User: How does a nanobody grip a surface where acidic and basic side chains sit among small hydrophobic patches? The target is RidA, an enamine deaminase from the Terrabacteria group.

Target: MSHLERVDPPELARASGFSHAVVAQPGRTVFLAGQTAMDAEGRIVGGDVVAQFEQALGNLLTALRTAGGEPAHLASLTVYAVDLADYRARARDVGAVWRRLVGSDYPAMAGIGVARLWDDEALVEVQGTAVLPD

Starting nanobody: QVQLVESGGALVQPGGSLRLSCAASGRTDSITSMRWYRQAPGKEREWVAYINSSGNAKLYEDSVKGRFTISRDDARNTVYLQMNSLKPEDTAVYYCAAIELRDGEGIEYWGQGTQVTVSS

The predicted pose of the binder on its target:
């Protein structure tokens, strides 16, 4: 029925804010580059991880829309954080951003702590893959 | 369960310097980030600076870049804001805030504020 099927096996811990797996029907695969909170002038904006997550996710969704997709077409997403504990402490606020920009459709996701990102001011980066119908 | 106490606010002349301190006490081992905000008379509170718990990420609002420096002393559980080349527009009450990760949830704490006045 749906182009993307979200799979949550009962043998695994209950997923909250992600899907354990996503099965896509045949379609066009869109590989989305990693996005930080970079504005159009190449500056990292946002004074905390939530503000930067919102800008970064917005940038990723802009690329997706330009490729002909919608947020619900996201099948997979990885979040890279310079300080994973700080990101986790803001999970409720991050979830609110997700609901505003994407809604209740969750890709298969990972959150990973990294030593640093490309730009020194970047706190978070998001990278994903979408599958479009047709 | 985390208490924040700011200090160091004073009256200074334009071009002067101040160092603000934010001492954290209580259950401080779960603090993930510390921040400085300020609120000028008649204005909304605005973010000034950010430092994460490891100190490897420091961020500044554009109007203070190059003049203000955030730092931390883990032994004293204290975060500092070194303010150089102060201008009248830096006049505000400065607040320290912390985020704690406890039992998988983030909790926000605020200090009471310290007054900085830049005037001749």
């Amino acid at each position: 029925m749906s182009h993307l099927e979200r799979v949550d096996p009962p043998e695994l811990a209950r997923a909250s804010g992600f899907s354990h797996a996503v099965v896509a029907q045949p379609g066009r695969t869109v590989f989305l580059a990693g996005q930080t909170a970079m504005d159009a002038e190449g500056r990292i904006v946002g004074g905390d991880v939530v503000a930067q997550f919102e800008q970064a996710l917005g940038n990723l969704l802009t690329a997706l829309r330009t490729a002909g997709g919608e947020p619900a077409h996201l099948a997979s997403l990885t979040v890279y954080a310079v300080d994973l504990a700080d990101y986790r402490a803001r999970a409720r606020d991050v979830g609110a951003v997700w609901r505003r920009l994407v809604g209740s459709d969750y890709p298969a996701m990972a959150g990973i702590g990294v030593a640093r990102l490309w730009d020194d001011e970047a706190l978070v980066e998001v990278q994903g893959t979408a599958v479009l119908p047709d | 369960q985390v208490q924040l106490v700011e200090s160091g606010g004073a009256l200074v002349q334009p071009g002067g310097s101040l160092r603000l301190s934010c001492a954290a006490s209580g259950r401080t081992d779960s603090i993930t980030s510390m921040r400085w905000y300020r609120q000028a008379p008649g204005k909304e509170r605005e973010w000034v600076a950010y430092i994460n718990s490891s100190g490897n990420a420091k961020l500044y609002e554009d109007s203070v870049k190059g003049r203000f420096t955030i730092s931390r002393d883990d032994a004293r559980n204290t975060v500092y804001l070194q303010m150089n080349s102060l201008k009248p527009e830096d006049t505000a009450v400065y607040y320290c805030a912390a985020i704690e990760l406890r039992d998988g949830e983030g909790i926000e704490y605020w200090g009471q504020g310290t007054q900085v006045t830049v005037s001749s």

Reply: It has to cover those patches while finding partners for the charges it shields from water. Here the target offers a helical stretch, including A85, D86, A89 and R90, beside loops carrying D48, D83, E121 and L123. All structures and outcomes here are computed, not measured. Numbering runs sequentially along each chain, and each mutant is compared with the incumbent, the best design so far.

User: So, E100Q in the nanobody: good idea or bad idea for binding?

Reply: Good idea; predicted affinity rises, and this mutant becomes the incumbent. In CDR3, E100 only grazes target A89, and Q100 has no lasting contact. The replacement removes a negative charge, but the contacts don't explain the gain.

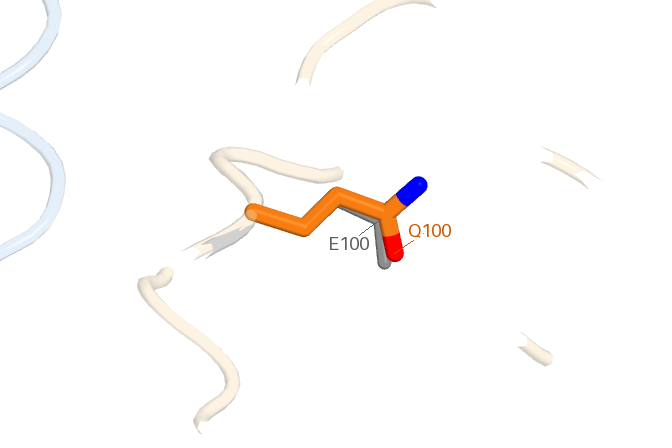
E100Q, with the old side chain gray and the new one orange; target residues, otherwise blue, are too distant to appear. Each close-up shows one of several predicted models, with close polar atoms joined by dashes; only those that persist from model to model count as bonds in the text.

User: Is binding enhanced by E105V?

Reply: No, it is predicted to diminish. E105 in CDR3 forms a salt bridge with target R92, which valine cannot replace. Binder Y50 also loses its packing against target D48, and binder G106 its backbone hydrogen bond to target A89, suggesting that the disturbance spreads.

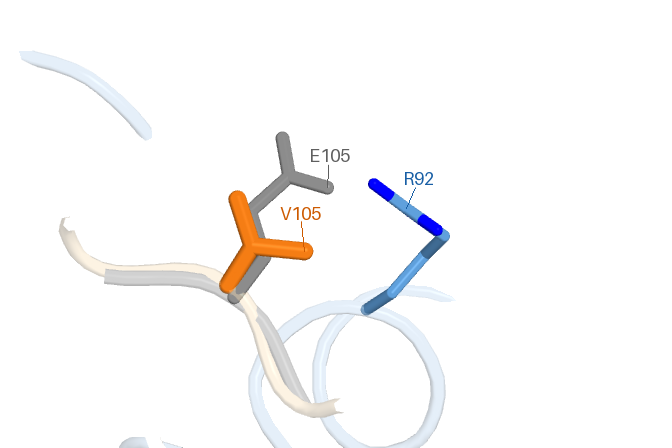
E105V beside target R92.

User: Assess whether Y50R damages binding.

Reply: It does; modelled binding suffers badly. Y50 in CDR2 rests against target D48 and L123 and hydrogen-bonds to D86. With arginine, the nanobody has no reliable placement. Nearby acids might seem to invite a positive charge, but the ring and hydroxyl probably fit in a way arginine cannot.

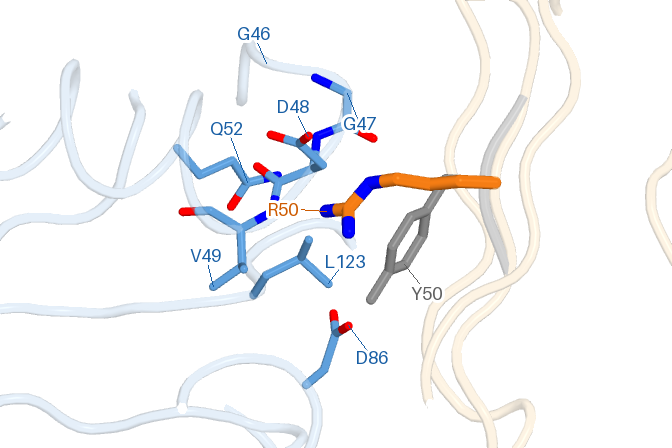
Y50R laid onto the incumbent's pose, near target D48, D86 and L123.

User: What about N52S, good idea or bad?

Reply: Bad idea; predicted binding drops sharply. N52 in CDR2 lies against target D83, and the serine mutant yields no trustworthy complex. Serine is still polar, but may be too short to keep that contact.

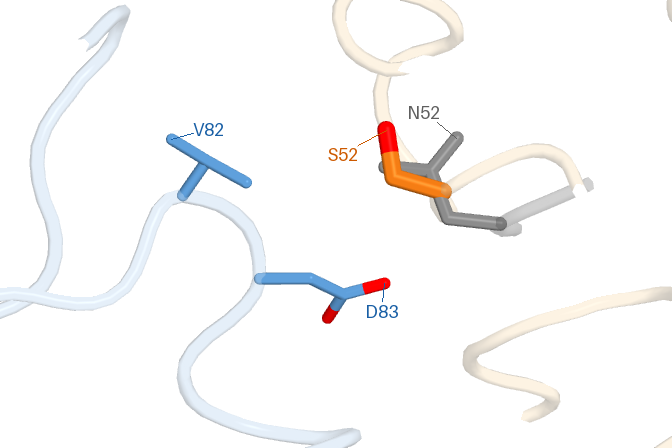
N52S with target V82 and D83.

User: Does R35W enhance binding?

Reply: No, computed binding is greatly diminished. R35 in CDR1 makes a salt bridge to target D48, despite lying near the positive target R90. Tryptophan leaves the docking uncertain. Losing the charge pair and adding a bulky ring likely outweigh any relief from repulsion.

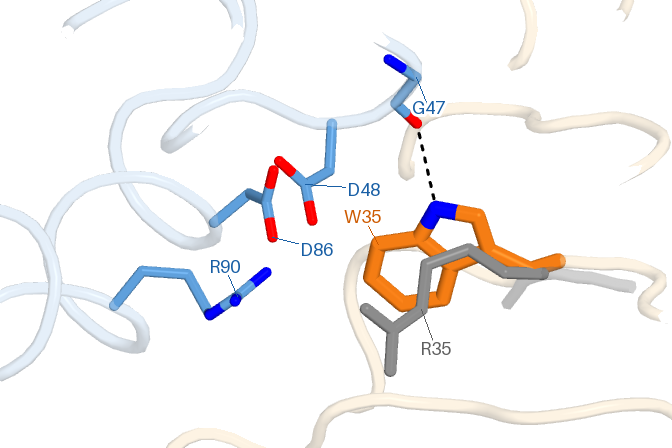
R35W among target G47, D48, D86 and R90.

User: Assess whether S33Y harms binding.

Reply: It does; binding is expected to suffer severely. The small hydroxyl of S33 in CDR1 hydrogen-bonds to target D86, whereas the mutant finds no convincing fit. Tyrosine also has a hydroxyl, but carries it much farther out, on a ring that probably lacks room.

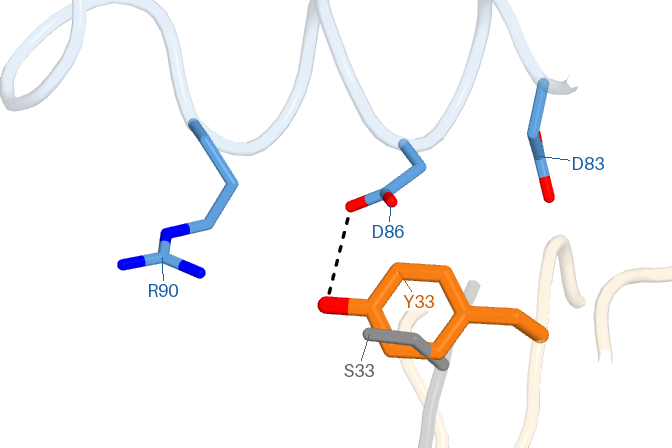
S33Y near target D83, D86 and R90.

User: Is L101S a good or a bad idea?

Reply: A bad one; predicted affinity falls steeply. L101 in CDR3 covers A85, R88 and A89 on the target helix. No dependable arrangement emerges with serine, plausibly because a short polar group cannot cover the alanine methyls and the arginine's hydrocarbon stem.

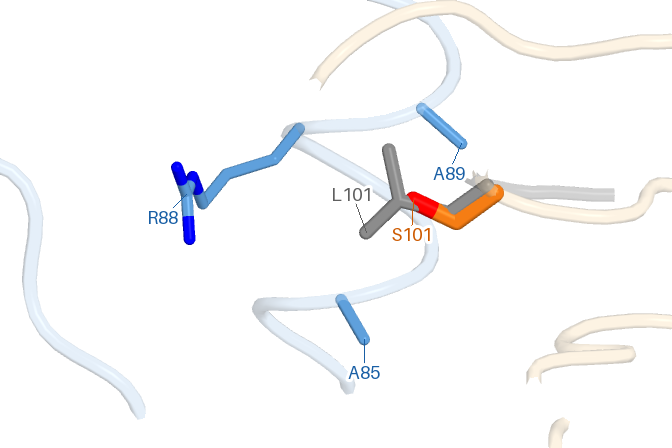
L101S against target A85, R88 and A89.

User: Is binding enhanced in the T32I mutant?

Reply: No, it is much diminished in the prediction. T32 in CDR1 touches target A85 and D86 and hydrogen-bonds to the latter. With isoleucine, the binding mode is unresolved. Both side chains are branched, so the missing hydroxyl or extra bulk is the likely cause.

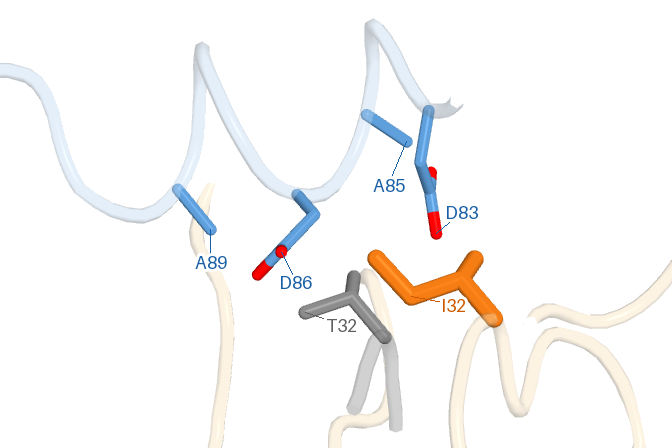
T32I with target D83, A85, D86 and A89.

User: Does G106V damage binding?

Reply: It does; modelled binding suffers heavily. G106 in CDR3 shares a backbone hydrogen bond with target A89, and the valine mutant cannot be placed reliably. Glycine permits close approach and unusual backbone angles, either of which this loop may need.

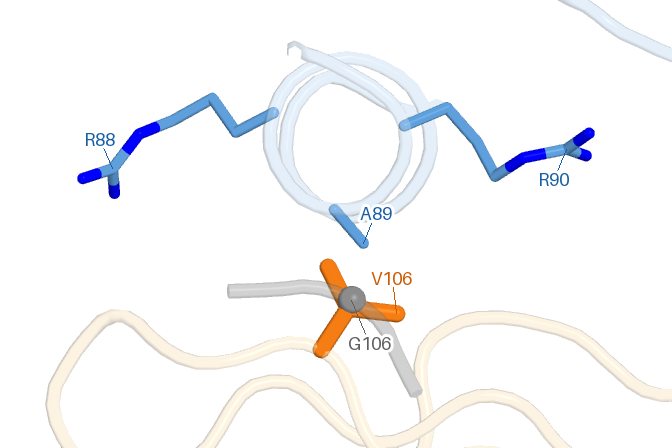
G106V beside target R88, A89 and R90.

User: And I99A: good idea or bad idea?

Reply: Good idea; predicted affinity rises substantially, and I99A joins E100Q in the incumbent. This CDR3 position touches target R90 before and after. Elsewhere, binder E108 gains a salt bridge to target R90, binder S33 a backbone hydrogen bond to target D86, and binder Y50 contact with target G47. Binder L59 loses contact with that glycine, and binder G106 loses its bond to target A89. The smaller side chain seems to let the whole interface resettle.

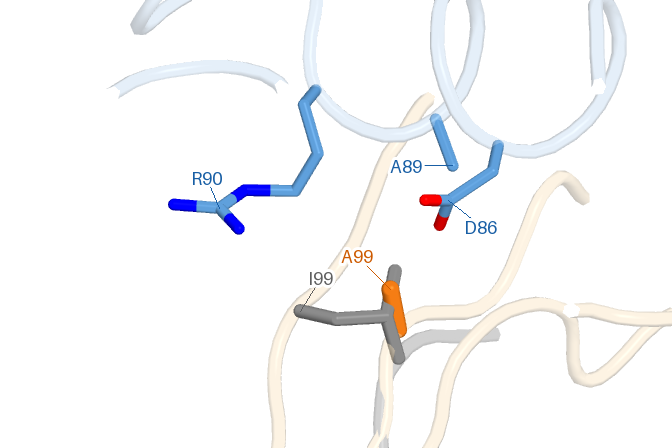
I99A with target D86, A89 and R90.

User: Does L101M enhance binding?

Reply: No, computed binding is diminished. Methionine keeps leucine's contacts with target R88 and A89 but misses A85. Hydrophobicity alone appears insufficient, with leucine's branched shape better matched to this patch.

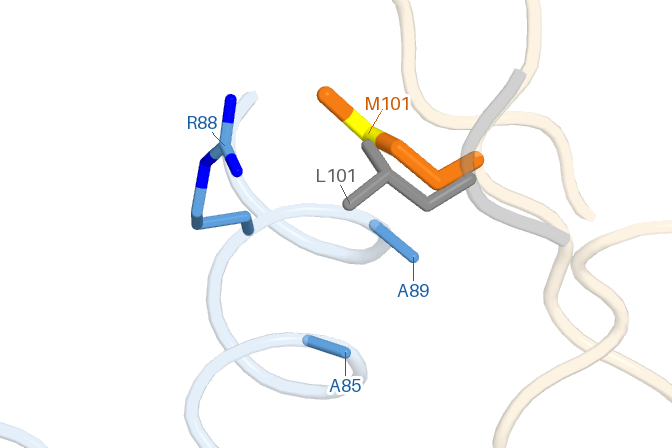
L101M beside target A85, R88 and A89.

User: Assess whether E108R damages binding.

Reply: It does; predicted binding suffers greatly. E108 in CDR3 pairs with target R90, though it also sits near the acidic target D93. Reversing the charge leaves no credible docking, presumably because attraction to R90 turns into repulsion.

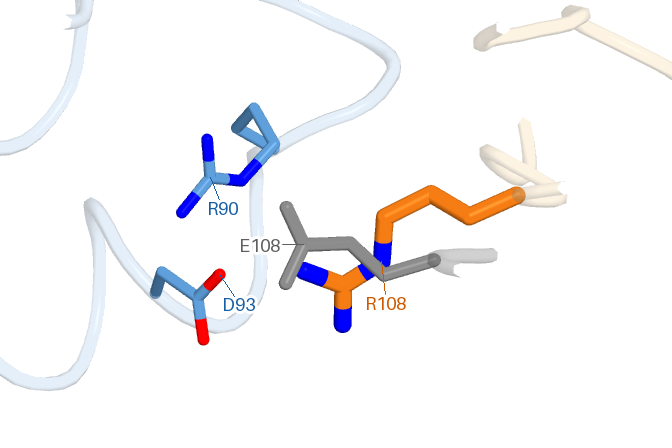
E108R near target R90 and D93.

User: Y50W, then: good or bad for binding?

Reply: Bad; expected affinity plunges. Binder Y50 now contacts target G47, D48 and L123 while hydrogen-bonding to D86. Tryptophan gives no well-defined complex. It is aromatic too, but its larger ring and lack of a hydroxyl probably spoil the fit.

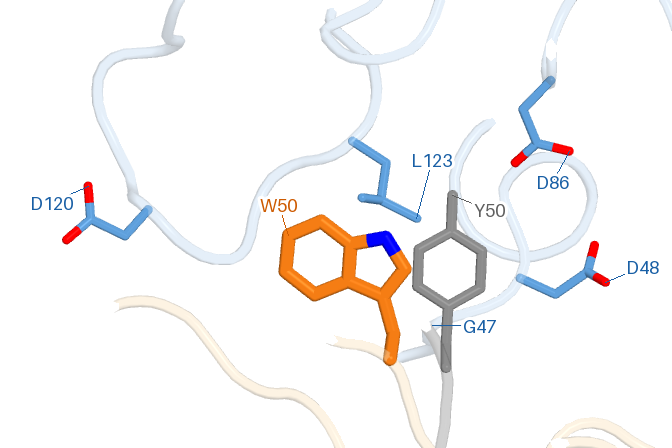
Y50W among target G47, D48, D86 and L123.

User: Is binding enhanced by S33K?

Reply: No, it is predicted to be far weaker. Binder S33 now holds target D86 through both backbone and side-chain hydrogen bonds. Lysine could in principle pair with that acid, yet the mutant has no secure placement. As with tyrosine, size may be the problem, and nearby target R90 could also repel it.

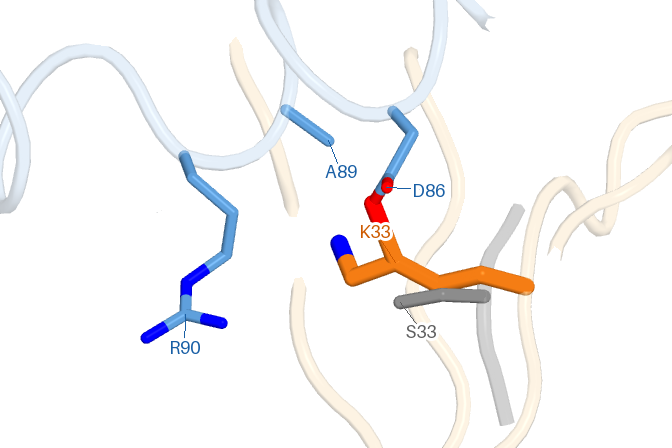
S33K with target D86, A89 and R90.

User: Assess whether G106Y hurts binding.

Reply: It does; computed binding suffers severely. Binder G106 now only brushes target R88, A89 and R92, yet tyrosine leaves the complex unresolved. Since the incumbent already lacks the earlier backbone bond, crowding or loop geometry is a likelier explanation, and one that also fits valine.

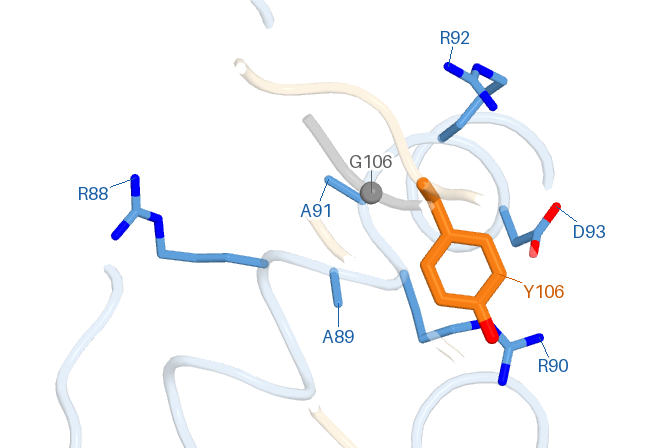
G106Y superimposed on the incumbent's pose, along target R88 through D93.

User: Is T32R a good idea or a bad one?

Reply: A bad one; predicted binding drops a long way. Arginine keeps threonine's contacts with target A85 and D86 and adds A89, but loses the hydrogen bond to D86. Together with T32I, this suggests that a small, well-placed hydroxyl matters more than added contact.

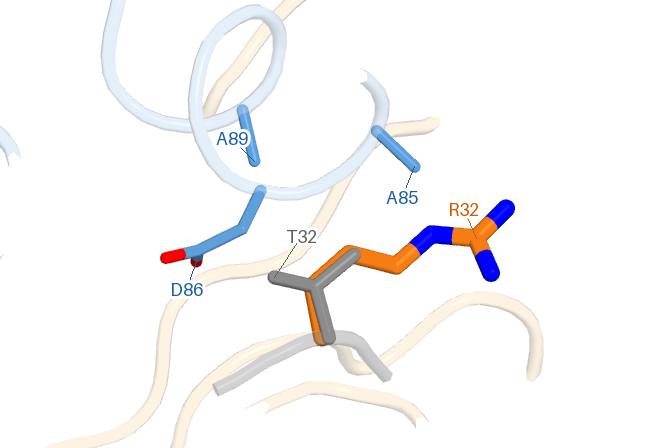
T32R beside target A85, D86 and A89.

User: Does A57I enhance binding?

Reply: Yes, modelled binding is enhanced, and the incumbent takes on this replacement. A57 in CDR2 scarcely reaches target L123, whereas isoleucine nestles against both V82 and L123. The larger side chain probably buries hydrophobic surface that alanine leaves open.

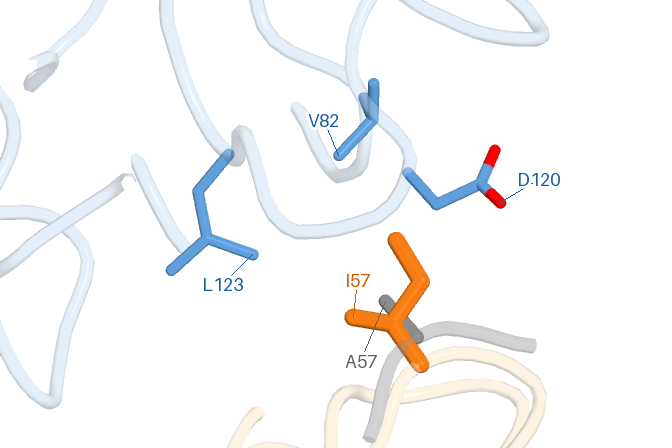
A57I with target V82, D120 and L123.

User: Assess whether Y50R damages binding in this incumbent.

Reply: It does; predicted binding again suffers badly. Tyrosine contacts target G47, D48 and L123 and bonds to D86, while arginine gives no reliable complex. Adding I99A and A57I apparently does not make the tyrosine dispensable.

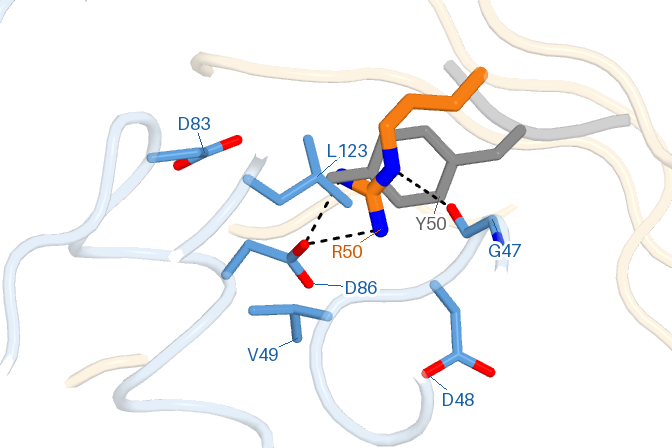
Y50R near target G47, D48, D86 and L123.

User: Which design ranks best overall?

Reply: The one carrying E100Q, I99A and A57I, whose predicted binding is far better than that of the start.

Final nanobody: QVQLVESGGALVQPGGSLRLSCAASGRTDSITSMRWYRQAPGKEREWVAYINSSGNIKLYEDSVKGRFTISRDDARNTVYLQMNSLKPEDTAVYYCAAAQLRDGEGIEYWGQGTQVTVSS

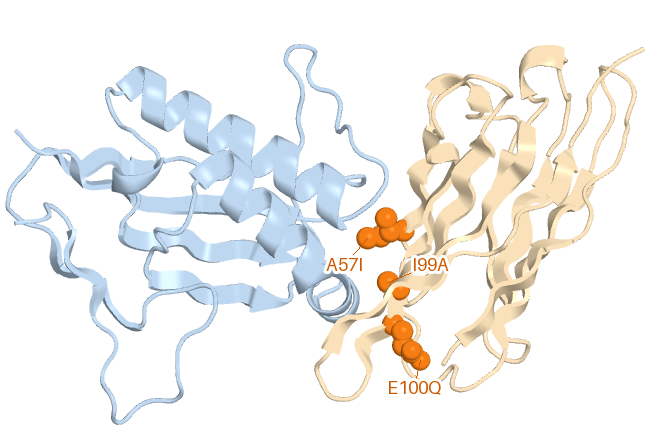
The final complex, with the target pale blue, the binder pale orange and side chains that differ from the start as orange spheres.

User: What does this target want from a binder?

Reply: The predictions favor hydroxyl groups around target D86, supplied by binder T32, S33 and Y50, with the polar N52 and S53 meeting target D83. They also favor complementary charges: binder R35 for target D48, and binder E108 for target R90. Binder K65 pairs with target E121 and binder W47 lies against target G47, though no mutant tests either. Glutamate is preferred to valine at binder position 105, although its salt bridge is absent from the final interface.

Hydrophobic size appears to depend on position. The binder does best with a small alanine at 99 beside target R90, a larger isoleucine at 57 over target V82 and L123, and leucine at 101 along the helix. Glutamine is favored at binder position 100 for no evident contact reason. The predictions argue against adding bulk at binder S33 or G106, giving up the hydroxyls around target D86, or introducing positive charges merely because a target acid is nearby.